Mutating a minibinder against an HTH marR-type protein

The target is an HTH marR-type domain-containing protein from Candidatus Thorarchaeota, or possibly one domain of it.

Target sequence: MAFQLPGSALVVLRSLARSGPMSPKEITSTTKLPPRTVSSAIKRLSRLRLLRRVPDLQDMRKCLYGPNLEVAKEMVTKYGSDSMVAVQLSLILAVR

Starting binder sequence: MSMREKIIKSIRELVKELRKELKKKGASEEIIFIAEGYGKFLIKFFRRLPKKTANAILNILESFASSPKIKRRVKKIRKDFLEYIKEQ

Co-folded model of the target and the binder:
Amino acid sequence: MAFQLPGSALVVLRSLARSGPMSPKEITSTTKLPPRTVSSAIKRLSRLRLLRRVPDLQDMRKCLYGPNLEVAKEMVTKYGSDSMVAVQLSLILAVR
Amino acid sequence: MSMREKIIKSIRELVKELRKELKKKGASEEIIFIAEGYGKFLIKFFRRLPKKTANAILNILESFASSPKIKRRVKKIRKDFLEYIKEQ
């Protein structure tokens, strides 16, 4: 198994998939994770291209993150549906 | 009752117990959804999952648990699951 997401990163990704684009402050308050943990999760997810940046039209200096579910689907295919990272992403992709 | 049915029933009970414990501890809805998701995934793909992946899921479910009762249930499920695979 090549890798799996940290539990905190999976929580952040789930929160974004459920609630829509959020700033790091909003993610922190929604998930109840420590701010430093949220920052680390965002960095990890961004490196994997699992987040996308969304402009906040009311405050263009504010950075909103949304989930990149298309990349998540690509990763499930790439690593195989029976890999741990694919299992984790499948939990997120089943949001409806 | 078959061994497969016994294991699935045990996983369902584990999920119910974990949900109650996590709610009592104030875990976020996201954490509860993920914990339940792992259990439901294991039930749905019971026959298709490699041993390593199933064991990794059980390790994660155990890590959510605080109580000895839930930890004992995970150990029992792991034992029964490994026995089931050997008998295939």

Every structure and every effect on binding described here comes from computation, not from experiment.

Round 1. Binder Glu30, in helix 2, lies against target Arg14 and Ser15 and forms a salt bridge with Arg18, while binder Pro50, in a loop, rests on target Asp82. What does p.Glu30Arg/p.Pro50His do? Result: The predicted effect is strongly negative, and no reliable pose emerges. An arginine facing two target arginines would probably be repelled, though the histidine may share the blame.

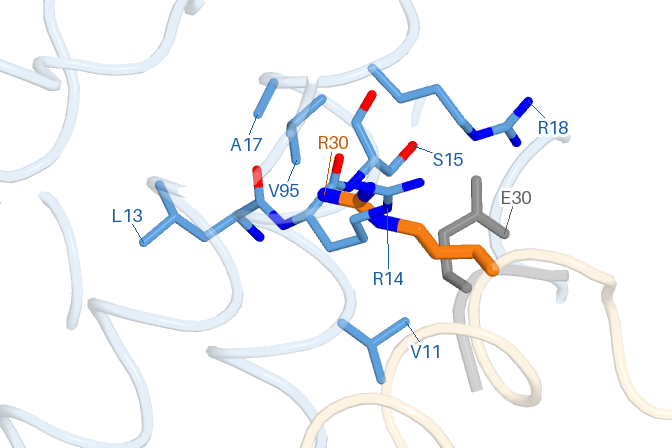
Close-up of p.Glu30Arg overlaid on the earlier pose near target Arg14, Ser15 and Arg18, with the old side chain gray, the new one orange and target residues blue. The close-ups each come from a single predicted structure, whose polar contacts are dashed; the text follows the consensus of the predictions, so the two can differ.

Round 2. Binder Tyr38, in helix 2, sits against target Met84, Val87, Gln88 and Leu91 and hydrogen-bonds to Gln88. How does p.Tyr38Phe fare? Result: It is predicted to bind far worse, and its placement is uncertain. Only the hydroxyl is removed, which suggests that the bond to Gln88 helps anchor the ring on this largely hydrophobic patch.

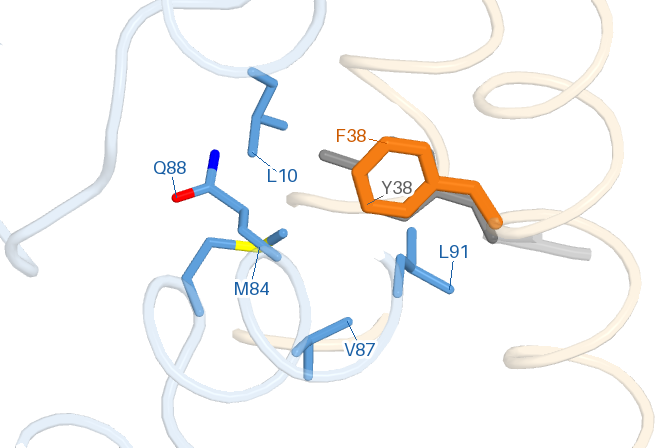
p.Tyr38Phe beside target Met84, Val87, Gln88 and Leu91.

Round 3. Binder Ser28, in a loop, only grazes target Thr31. What follows from p.Ser28Glu? Result: The mutation is expected to hurt. Glu28 reaches target Lys32 without forming a salt bridge, and binder Glu30 loses touch with target Ser15. The longer side chain may disturb the neighboring contacts more than it adds to them.

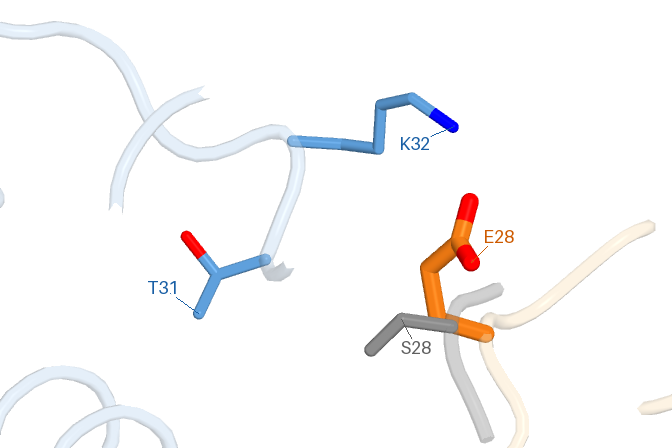
p.Ser28Glu with target Thr31 and Lys32.

Round 4. Binder Phe33, in helix 2, leans on target Arg14, and binder Tyr38 occupies the patch around target Gln88. What comes of p.Phe33Met/p.Tyr38Arg? Result: The pair scores far below the best design so far and cannot be positioned with confidence. Replacing the tyrosine with a flexible, charged side chain could be enough to explain this, but the methionine's part is unknown.

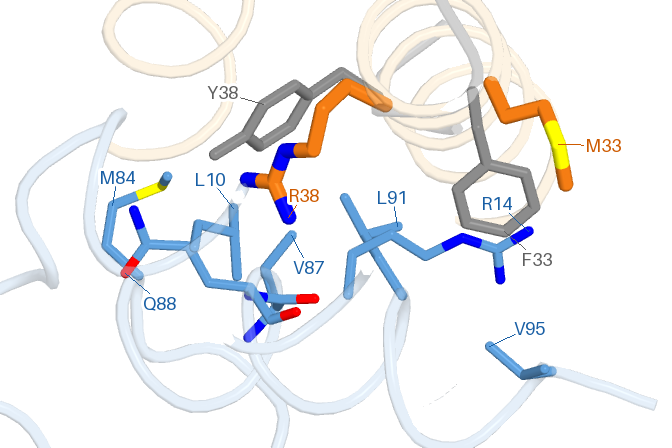
p.Phe33Met/p.Tyr38Arg overlaid on the earlier pose, near target Arg14, Met84, Gln88 and Leu91.

Round 5. Binder Ile34 covers target Leu10 and Val11, binder Phe41 covers target Val87 and Leu91, and binder Tyr38 and Ile57, the latter in helix 3, both meet target Met84. How does p.Ile34Arg/p.Tyr38Gln/p.Phe41Ile/p.Ile57Ser turn out? Result: It is predicted to bind much worse, with no dependable pose. Polar groups replace much of the hydrophobic face, a likely cause, although no single mutation can be picked out.

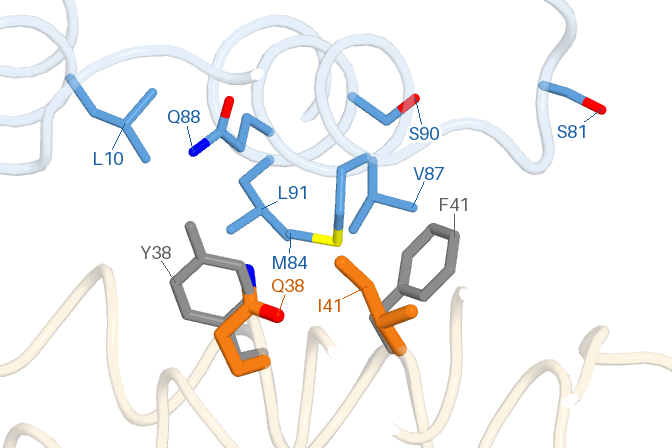
p.Tyr38Gln/p.Phe41Ile overlaid on the earlier pose, near target Met84, Val87, Gln88 and Leu91.

Round 6. Binder Phe41, in helix 2, contacts target Val87 and Leu91. What is the effect of p.Phe41Leu? Result: The predicted effect is negative. Leu41 keeps both partners, but binder Tyr38 leaves target Val87 and binder Glu30 leaves target Ser15. Binder Thr53 moves its hydrogen bond from the backbone of target Asp82 to that of Ser81. A side chain smaller than an aromatic ring seems to let the binder settle differently.

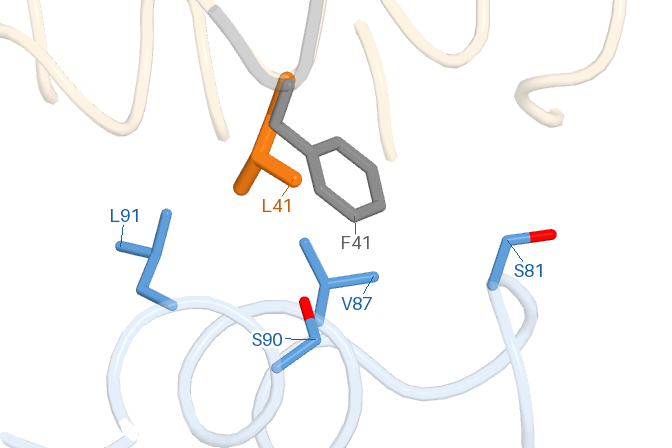
p.Phe41Leu facing target Val87 and Leu91.

Round 7. Binder Glu30 touches target Arg14 and Ser15 and pairs with Arg18. What happens with p.Glu30Leu alone? Result: It is expected to hurt greatly, and the model finds no convincing pose. Leucine cannot form a salt bridge, so this positively charged patch appears to need an acidic partner, consistent with round 1.

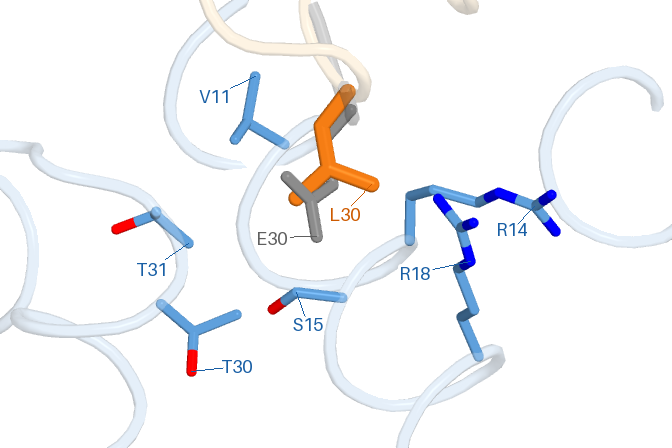
p.Glu30Leu near target Arg14, Ser15 and Arg18.

Round 8. Binder Glu29 brushes target Arg18, and binder Ile57 lies on target Met84. At target Asp82, binder Pro50 makes contact and binder Thr53 bonds to the backbone. Where does p.Glu29Trp/p.Pro50Val/p.Thr53Leu/p.Ile57Trp stand? Result: It scores far below the best design so far, with its pose unresolved. Crowding by the tryptophans and loss of the threonine hydroxyl are plausible causes that cannot be separated here.

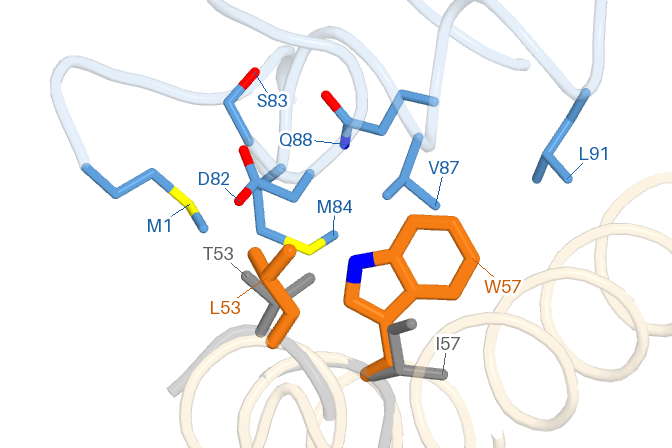
p.Thr53Leu/p.Ile57Trp overlaid on the earlier pose, near target Asp82, Met84 and Val87.

Round 9. Binder Ala65 sits in a loop and has no consistent contact with the target. What does p.Ala65Ser do? Result: The predicted effect is positive, and this becomes the best design so far. Ser65 also lacks a lasting target partner, so the contacts do not explain the gain.

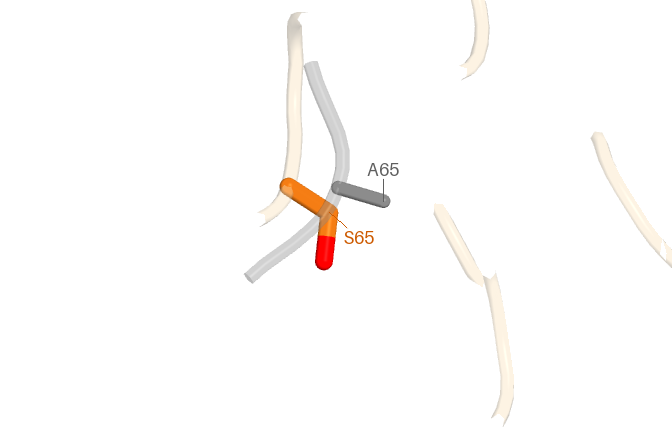
p.Ala65Ser, with no target residue close enough to be drawn.

Round 10. In the best design so far, binder Glu30 rests on target Arg14 and Ser15 but no longer shows its salt bridge. How does p.Glu30Asp fare? Result: It is predicted to bind better and is carried forward. Asp30 keeps both contacts and forms salt bridges with target Arg14 and Arg18, while binder Ile31 now meets target Val11. The shorter side chain probably holds the negative charge where both arginines can reach it.

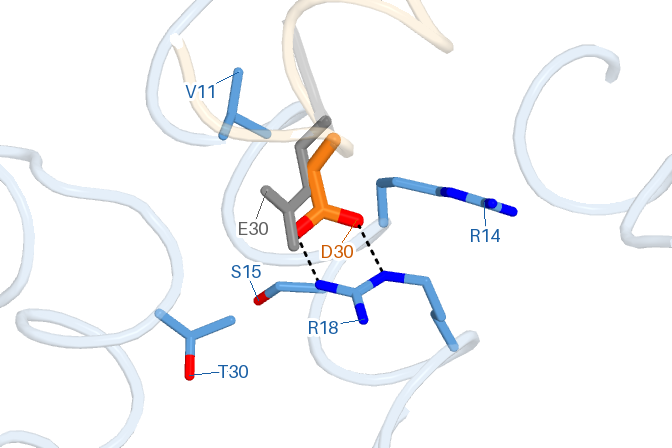
p.Glu30Asp with target Arg14, Ser15 and Arg18.

Round 11. Binder Asp30 pairs with target Arg14 and Arg18, and binder Ile34 covers target Leu10 and Val11. Binder Tyr38 bonds to target Gln88, and binder Leu49, in a loop, touches target Asp82. What follows from p.Asp30Glu/p.Ile34Met/p.Tyr38Leu/p.Leu49Glu? Result: The predicted effect is strongly negative, leaving no trustworthy pose. Losing the tyrosine is again a suspect, as is placing an acid beside target Asp82, but neither is isolated.

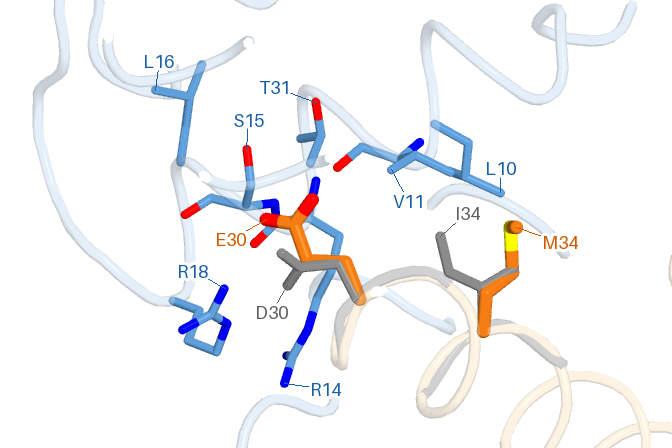
p.Asp30Glu/p.Ile34Met overlaid on the earlier pose, near target Leu10, Val11, Arg14 and Arg18.

Round 12. Binder Gly37, in helix 2, scarcely reaches target Leu91. What comes of p.Gly37Asp? Result: It scores far below the best design so far. Asp37 contacts Leu91 and forms a salt bridge with target Arg14, but binder Asp30 stops packing against that arginine. Binder Glu29 also loses a salt bridge to target Arg18, and binder Tyr38 leaves target Val87. In these surroundings, the new pairing may come at the expense of established ones.

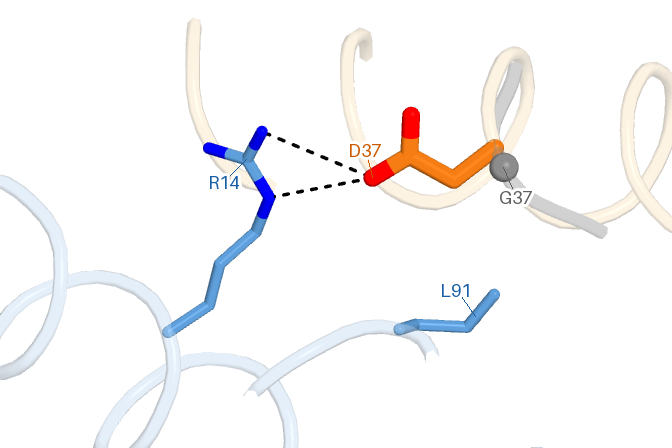
p.Gly37Asp with target Arg14 and Leu91.

Round 13. Binder Ile31, in helix 2, lies on target Val11, and binder Pro50 on target Asp82. How does p.Ile31Thr/p.Pro50Ser turn out? Result: The pair is expected to help, and both mutations are kept. Ser50 hydrogen-bonds to target Asp82 through its backbone and side chain, and binder Thr53 gains a further bond to that residue. Binder Thr31 only skims target Val11, binder Ile34 leaves it, and binder Leu49 leaves Asp82. Serine offers a backbone NH and a hydroxyl that proline lacks, a plausible source of the gain, though neither mutation is tried alone.

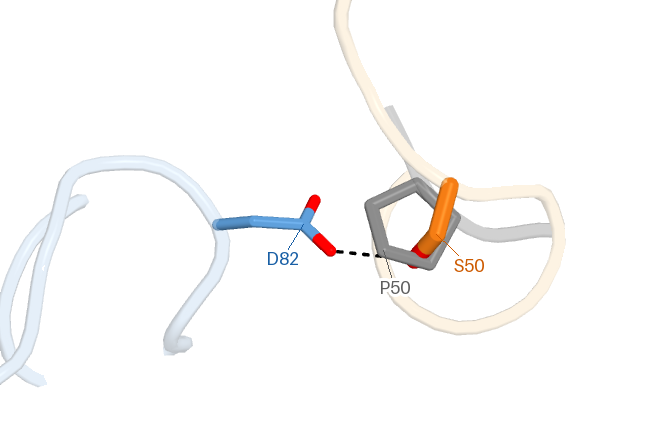
p.Pro50Ser next to target Asp82.

Round 14. Binder Phe41 still sits against target Val87 and Leu91. What is the effect of p.Phe41Tyr? Result: The predicted effect is about neutral, and the best design so far is unchanged. Tyr41 keeps both contacts, adds target Ser90 and hydrogen-bonds to the backbone of target Ser81. Compared with round 6, this suggests that the ring matters more than the hydroxyl.

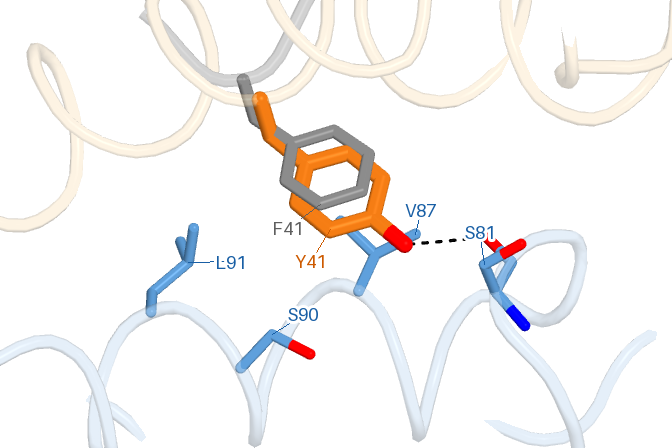
p.Phe41Tyr among target Ser81, Val87, Ser90 and Leu91.

Round 15. With Thr31 and Ser50 now in the binder, its Gly37 still only grazes target Leu91. What does p.Gly37Asp do in this setting? Result: It is predicted to bind worse. Asp37 again contacts Leu91 and pairs with target Arg14. Despite some new packing elsewhere, binder Asp30, Tyr38 and Thr53 lose their packing against target Arg14, Val87 and Asp82, respectively. The two binder aspartates may be competing for one arginine.

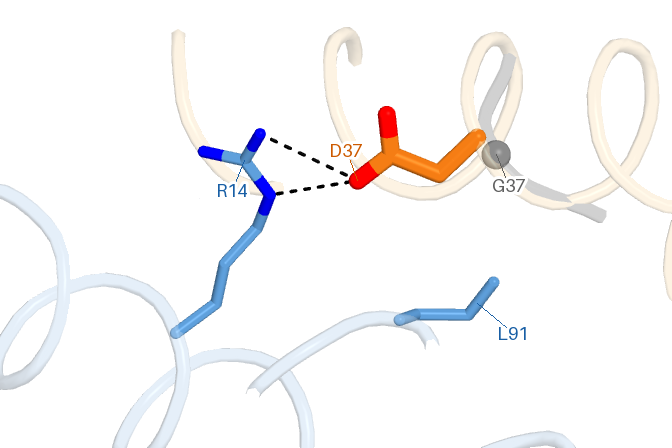
p.Gly37Asp beside target Arg14 and Leu91.

Round 16. Binder Phe33 leans on target Arg14, binder Gly37 grazes target Leu91, and binder Phe41 covers target Val87 and Leu91. Binder Ile60, in helix 3, lightly brushes target Gln4 and Met84. How does p.Phe33Ala/p.Gly37Asp/p.Phe41Tyr/p.Ile60Asn fare? Result: It scores above the best design so far, and all four mutations are kept. Ala33 still touches target Arg14, Tyr41 retains target Val87, and Asn60 hydrogen-bonds to target Gln4 while resting on Met84. Asp37 contacts target Leu91 but forms no salt bridge with Arg14, which stays paired with binder Asp30. Removing the Phe33 ring may make the aspartate easier to accommodate, but the credit belongs to the combination.

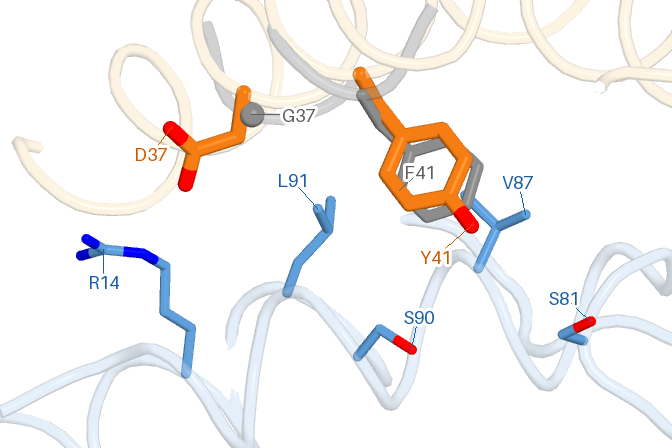
p.Gly37Asp/p.Phe41Tyr near target Arg14, Val87 and Leu91.

The best design overall comes from round 16. It carries p.Glu30Asp/p.Ile31Thr/p.Phe33Ala/p.Gly37Asp/p.Phe41Tyr/p.Pro50Ser/p.Ile60Asn/p.Ala65Ser, has a confidently modelled interface and is predicted to bind far better than the starting binder.

Final binder sequence: MSMREKIIKSIRELVKELRKELKKKGASEDTIAIAEDYGKYLIKFFRRLSKKTANAILNNLESFSSSPKIKRRVKKIRKDFLEYIKEQ

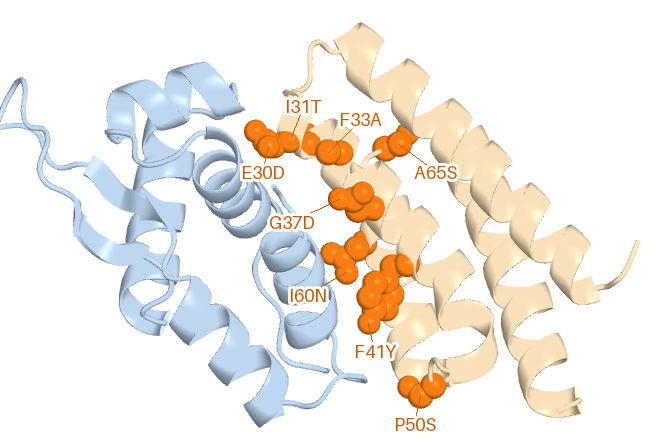
The whole final complex, with the target pale blue, the binder pale orange and side chains that differ from the start as orange spheres.

What does this target want from a binder? The predictions favor an acid at binder position 30, preferably aspartate, facing target Arg14 and Arg18. They favor tyrosine at 38, bonded to target Gln88 amid Met84 and Leu91, and an aromatic ring at 41 against target Val87. Hydrophobic binder Ile34 and Ile57 remain on target Leu10/Val11 and Met84/Val87, though neither is changed alone. Small hydrogen-bond donors at 50 and 53 appear to suit target Asp82, and asparagine at 60 suits target Gln4, on evidence from combined mutations. The predictions argue against replacing Tyr38, removing the charge at 30, using leucine at 41 or glutamate at 28, and adding aspartate at 37 by itself. A new salt bridge is not necessarily a gain when it unsettles the contacts around it.